# A strand-and-helix minibinder against a bacterial OsmC family protein

The starting design is a 73-residue minibinder that lies against a bacterial OsmC family protein with an extended strand and a long helix. All structures and outcomes described here are computed from models of the interface, rather than measured.

Target sequence: MTQIGRYGHMMRVSITSAKVHVTGHFHAEGSVLGQTIEGRCDGFETQLEVTSDEPPERLAGVIRNAENGCYIMQTIRHPVPVQTEVTVNGASFDLNAYPPPKRGS

Starting binder sequence: FLHFRKSVRETAEAEWIAPPDPGASDEEKLLRAMRAIPEFYSSAKIEVIGRATREMNKAIAEAGKRELEAARQ

The binder's strand runs antiparallel to a target strand, forming backbone hydrogen bonds along the target's Thr16 to Gly30 stretch. Beside it, the binder's helix lays Phe40, Tyr41 and their neighbors on a largely nonpolar surface that includes target Val20, Val22 and Leu48. Both ends of the binder gather around the target loop containing Leu33.

Each mutant is made from the best design so far and compared with it. Replacements are always in the binder.

## The paired strand and the middle of the helix

Glu10Ile/Pro38Gln is predicted to stabilize the complex. On the binder's strand, position 10 keeps its backbone hydrogen bond to target Gly24. In the helix, Gln38 retains proline's contact with target Ala66 and also reaches target Gly69, hydrogen bonding to its backbone. Proline lacks the amide hydrogen that a regular helix uses, so removing it may help too, although this pair cannot show which replacement matters. Both are carried forward.

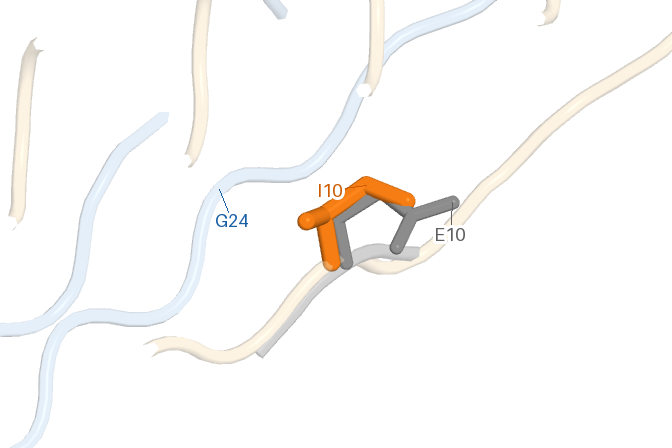
Glu10Ile is shown beside target Gly24, with the old side chain in gray, the new one in orange and the target in blue. Here and below, any dashes link polar atoms that lie close in one sampled model; only those that persist from model to model count as bonds in the text.

Phe40Trp/Ala44Gly, on neighboring helical turns, is computed to be unfavorable. Binder Phe40 rests against target Ala18, Lys19, Val20 and Leu48, whereas the larger tryptophan keeps only Val20. Glycine nearly loses alanine's contact with target Val22. A poorly fitting ring, a lost methyl group or glycine's weak preference for helices could each contribute, and the mutant is set aside.

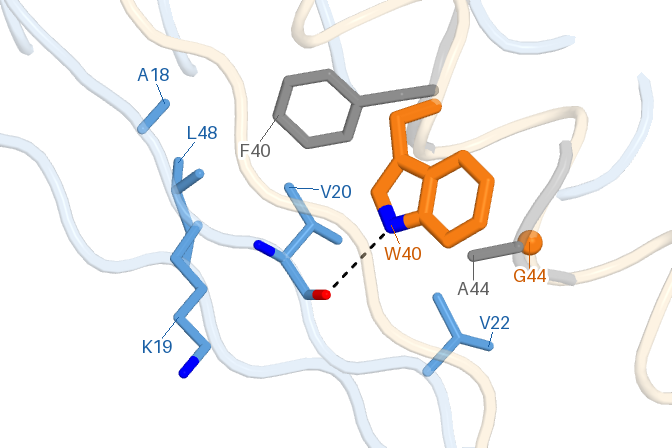
Phe40Trp/Ala44Gly is shown with target Ala18, Lys19, Val20, Val22 and Leu48.

At the same positions, Phe40Met/Ala44Leu is computed to be favorable. Methionine covers less of the target than phenylalanine, keeping Ala18 and Val20, but leucine extends alanine's reach from target Val22 to Val20 as well. A flexible chain next to a larger aliphatic one may share this nonpolar surface more effectively. The pair joins the best design so far.

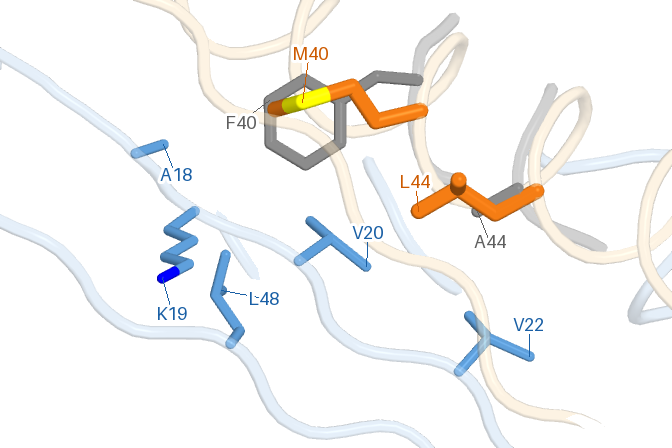
Phe40Met/Ala44Leu appears against target Ala18, Lys19, Val20, Val22 and Leu48.

Ile10Glu/Tyr41Phe is predicted to destabilize the complex greatly. In the helix, Phe41 keeps tyrosine's contacts with target Val20, Leu48, Ala66 and Glu67 but loses Thr46, Cys70 and Met73. The binder also shifts, and the backbone at its position 10 pairs with target Val22 instead of Gly24. Tyrosine's hydroxyl can form hydrogen bonds, as Tyr41 does with target Thr46 and Glu67 in the starting design, so it may help locate the helix. This mutant alone cannot separate the replacements, and neither is kept.

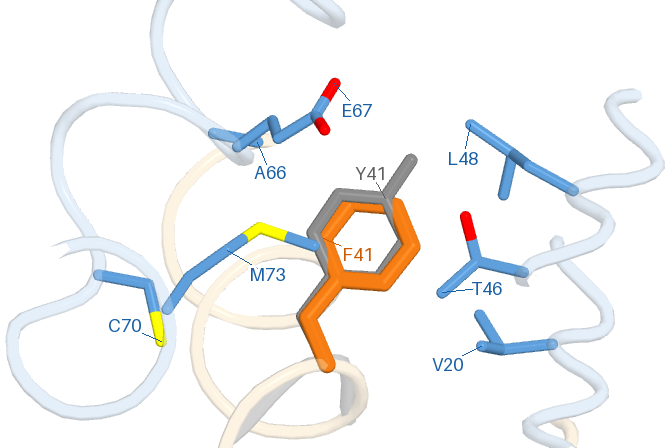
Tyr41Phe is shown among target Val20, Thr46, Leu48, Ala66, Glu67, Cys70 and Met73.

## Charged strand positions and the N-terminal loop

The strand replacement Glu13Val is computed to be unfavorable. Glutamate forms a salt bridge with target Lys19 and a hydrogen bond with target His21. Valine touches both residues but can make neither polar interaction. Although valine generally suits strands, complementing these polar neighbors appears to matter more, and the binder keeps Glu13.

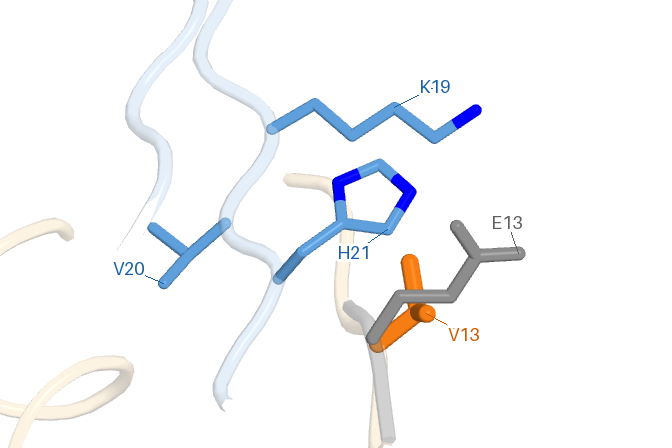
Glu13Val is drawn next to target Lys19, Val20 and His21.

Combining Arg5Val/Ile37Val is predicted to destabilize the complex. On the strand, valine still touches target Glu29 but gives up arginine's salt bridge to it, along with the contact to target His27. In the helix, the shorter Val37 keeps target Leu48 and Ala66 while losing target Ala18. Either the missing charge or the reduced reach could be responsible, and both replacements are dropped.

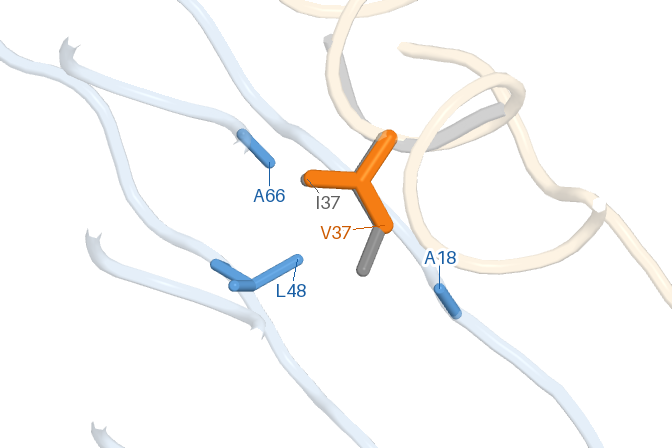
Ile37Val is shown with target Ala18, Leu48 and Ala66.

Phe1Gly, in the N-terminal loop, is computed to be about neutral. The phenyl ring lies against target Leu33, Gly34 and Pro101, while glycine has no consistent partner. Contacts at a chain end may be worth less than they look, perhaps because termini tend to be mobile. With no gain, the binder retains Phe1.

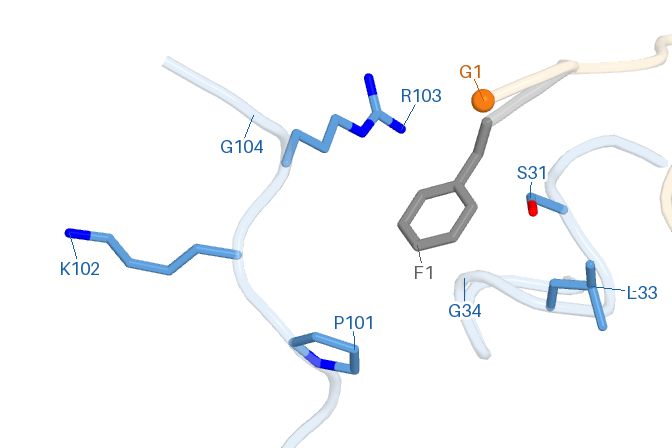
Phe1Gly appears near target Ser31, Leu33, Gly34 and the stretch from Pro101 to Gly104.

## Strand and helix around the target's central sheet

Ile10Leu leaves the predicted stability essentially unchanged. Both residues engage target Gly24 through the backbone, an interaction that does not require a particular side-chain shape. Isoleucine stays.

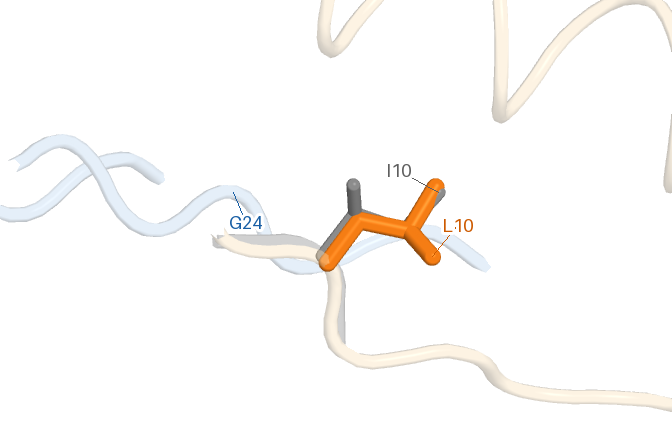
Ile10Leu is drawn beside target Gly24.

In the helix, Leu44Phe is computed to be unfavorable. Leucine spans target Val20 and Val22, but phenylalanine meets only Val22. The rigid, flat ring probably fits these valines less well than a branched aliphatic chain does, so added bulk need not mean added contact. The binder keeps Leu44.

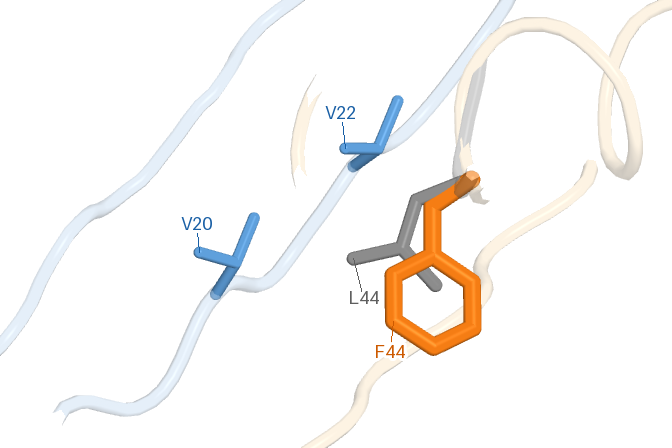
Leu44Phe is shown with target Val20 and Val22.

The helix mutant Leu30Ser/Ile49Val is predicted to destabilize the complex. Serine trades leucine's contacts with target Ile15 and Glu54 for target Met11. Val49 still reaches target Phe26 but no longer target Phe44. Between these sites, binder Gln38 moves its hydrogen bond from the backbone of target Gly69 to that of Asn65. Reduced nonpolar contact is a plausible cause, though the pair does not reveal where the cost arises. Neither replacement is adopted.

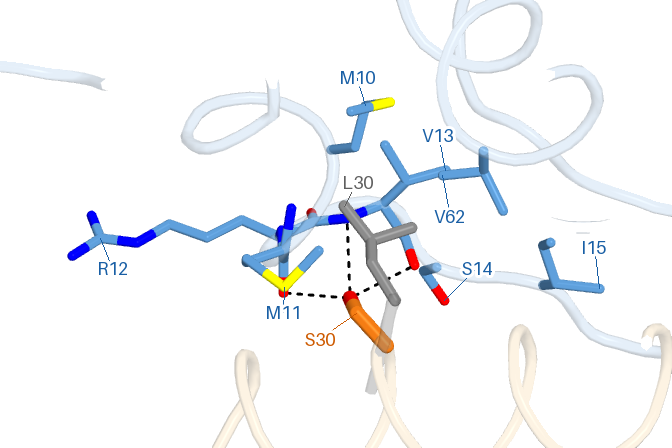
Leu30Ser appears with target Val62 and the target stretch from Met10 to Ile15.

Lys45Phe, midway along the helix, is predicted to stabilize the complex. Lysine touches target Phe44 and Ile72 and hydrogen bonds to target Thr46. Phenylalanine gives up that bond, yet stays in contact with those residues and adds target Val22, Met73 and Ile76. Nearby, binder Tyr41 regains a hydrogen bond to target Glu67. The ring likely fills a mostly hydrophobic pocket without the cost of partly burying a charge. This mutant becomes the best design so far.

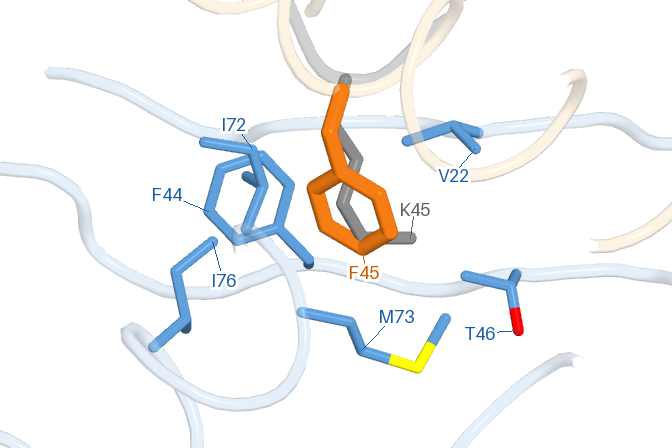
Lys45Phe is shown among target Val22, Phe44, Thr46, Ile72, Met73 and Ile76.

For Ala14Gly/Leu44Ile, the computed effect is roughly neutral. Gly14 preserves the strand's backbone hydrogen bond to target Val20, and Ile44 spans target Val20 and Val22 just as leucine does. This agrees with the idea that binder position 44 suits a medium-sized aliphatic chain. The pair is not carried forward.

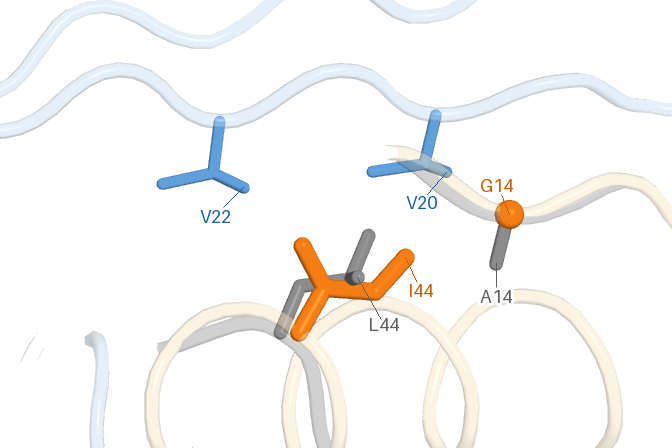
Ala14Gly/Leu44Ile is drawn against target Val20 and Val22.

## The interface rim and the start of the helix

Phe1Tyr/Ile10His is predicted to make little difference. Tyrosine lies against the same target residues as phenylalanine, namely Leu33, Gly34 and Pro101, and histidine maintains the backbone pairing with target Gly24. Both sites seem to accept added polarity without profiting from it, and the best design so far is unchanged.

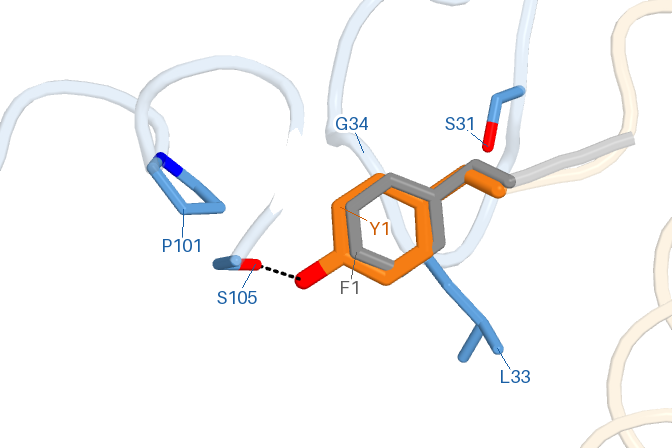
Phe1Tyr is shown near target Ser31, Leu33, Gly34, Pro101 and Ser105.

With Glu15Gly/Ile46Leu, computed stability stays about level. On the strand, glycine only grazes target Ala18 and Lys19, where glutamate leans on Lys19. In the helix, leucine makes fuller contact with target Ile72 than isoleucine does. A small loss and a small gain may cancel, or both may be negligible. Neither replacement is retained.

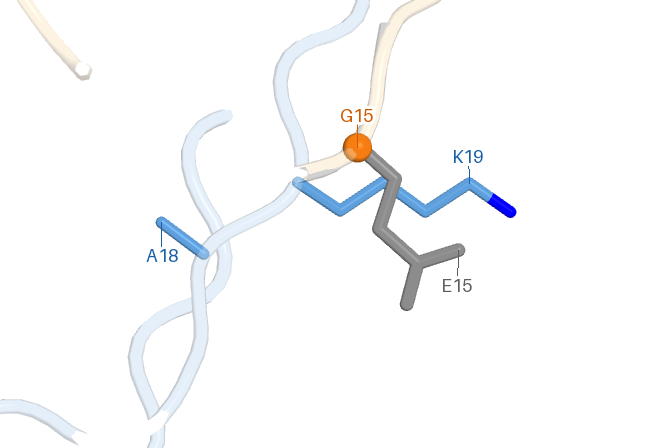
Glu15Gly appears beside target Ala18 and Lys19.

Ala33Ile, early in the helix, is computed to be about neutral. The larger side chain exchanges target Ile15 for Thr16 and Val62. Meanwhile, binder Leu30 loses target Ile15, binder Ile37 loses target Ala18, and binder Asp26 comes close to the like charge of target Glu54. The extra bulk seems to redistribute contacts without a net benefit, so alanine remains.

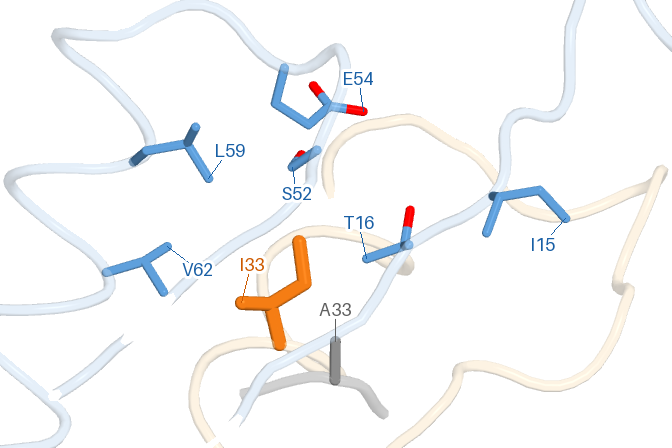
Ala33Ile is shown with nearby target residues, including Ile15, Thr16, Glu54 and Val62.

Ile10Glu/Met34Leu has no clear effect on predicted stability and is not kept. Glutamate preserves the backbone bond to target Gly24, and in the helix leucine matches methionine's contacts with target Val62, Asn65 and Ala66. Binder Val8 loses its contact with target Phe26 at no evident cost. Since Glu10 is tolerated here, Tyr41Phe becomes the likelier cause of the large penalty for Ile10Glu/Tyr41Phe, although it is not tested alone.

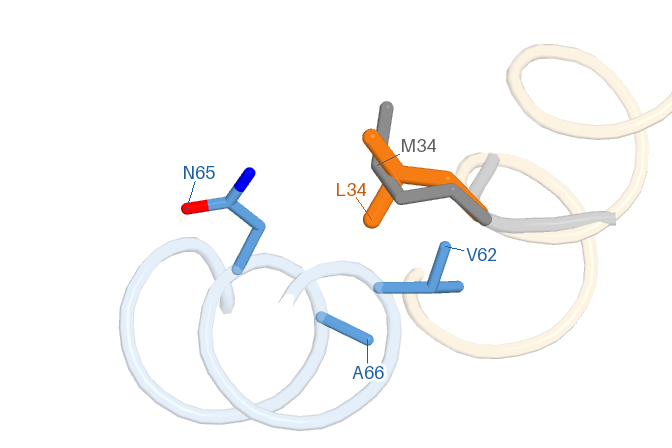
Met34Leu is drawn against target Val62, Asn65 and Ala66.

Ile10Met/Leu30Ala is predicted neither to stabilize nor to destabilize the complex appreciably. Methionine keeps the backbone bond to target Gly24, while alanine loses leucine's contacts with target Ile15 and Glu54 and only brushes target Val62. A large side chain thus seems dispensable at binder position 30. The earlier penalty for Leu30Ser/Ile49Val may instead reflect the shortened residue 49, or something particular to serine, such as its polarity. The binder keeps Ile10 and Leu30.

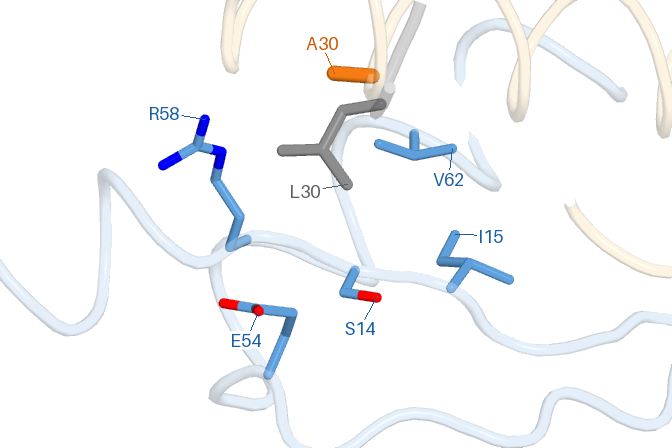
Leu30Ala appears with target Ser14, Ile15, Glu54, Arg58 and Val62.

On its own, Phe1Tyr is computed to be essentially neutral. Tyrosine stays against target Leu33 and Gly34 but here loses Pro101, while farther away binder Gln38 picks up target Cys70. As with glycine, the identity of the terminal residue appears to matter little, and phenylalanine stays.

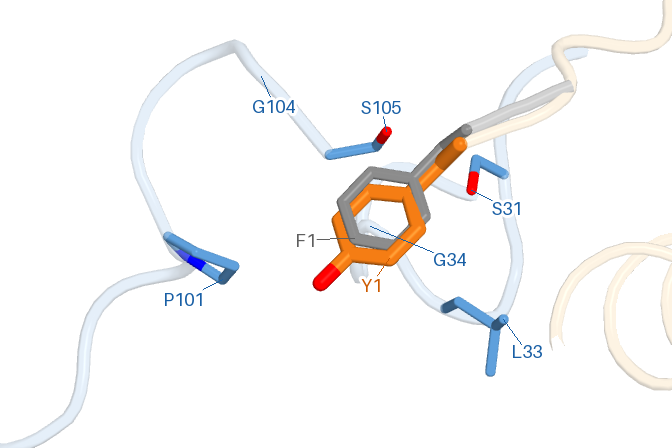
Phe1Tyr is drawn near target Ser31, Leu33, Gly34, Pro101, Gly104 and Ser105.

## The whole interface

The best design overall carries Glu10Ile/Pro38Gln/Phe40Met/Ala44Leu/Lys45Phe. It is computed to be far more favorable than the starting design, and its interface is predicted with confidence.

Final binder sequence: FLHFRKSVRITAEAEWIAPPDPGASDEEKLLRAMRAIQEMYSSLFIEVIGRATREMNKAIAEAGKRELEAARQ

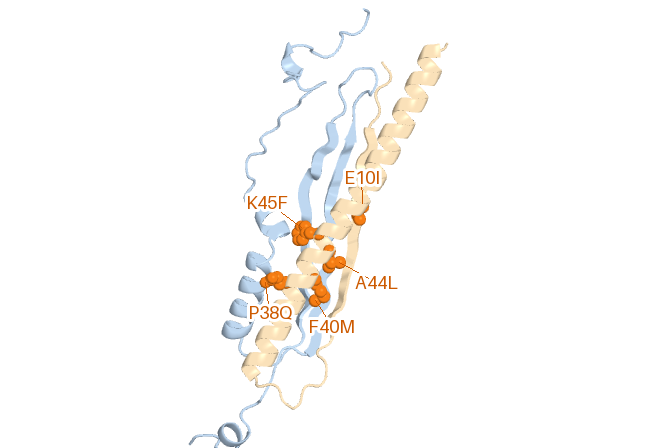
The final complex is shown with the target in pale blue, the binder in pale orange and the side chains that differ from the start as orange spheres.

The predictions favor a binder that pairs its strand with the target's and covers the adjoining nonpolar surface with a helix. The clearest individual gain comes from phenylalanine at binder position 45, in the pocket lined by target Val22, Phe44, Ile72, Met73 and Ile76. Binder position 44 suits leucine or isoleucine. Met40 and Gln38 belong to favorable pairs, while support for keeping Tyr41, Ile37 and Ile49 comes from unfavorable pairs, so the separate roles of these binder residues remain inferred.

Along the strand, the predictions favor complementary charges: glutamate at position 13 facing target Lys19 and His21, and possibly arginine at position 5 facing target Glu29. Binder positions 1 and 10 accept varied side chains, and positions 14, 15, 33, 34 and 46 tolerate the replacements tried. The models argue against phenylalanine at binder position 44 and against giving up the polar contacts of Glu13. On the evidence of paired replacements, they also discourage combining Trp40 with Gly44, shortening the isoleucines at 37 and 49, and especially removing the hydroxyl of Tyr41.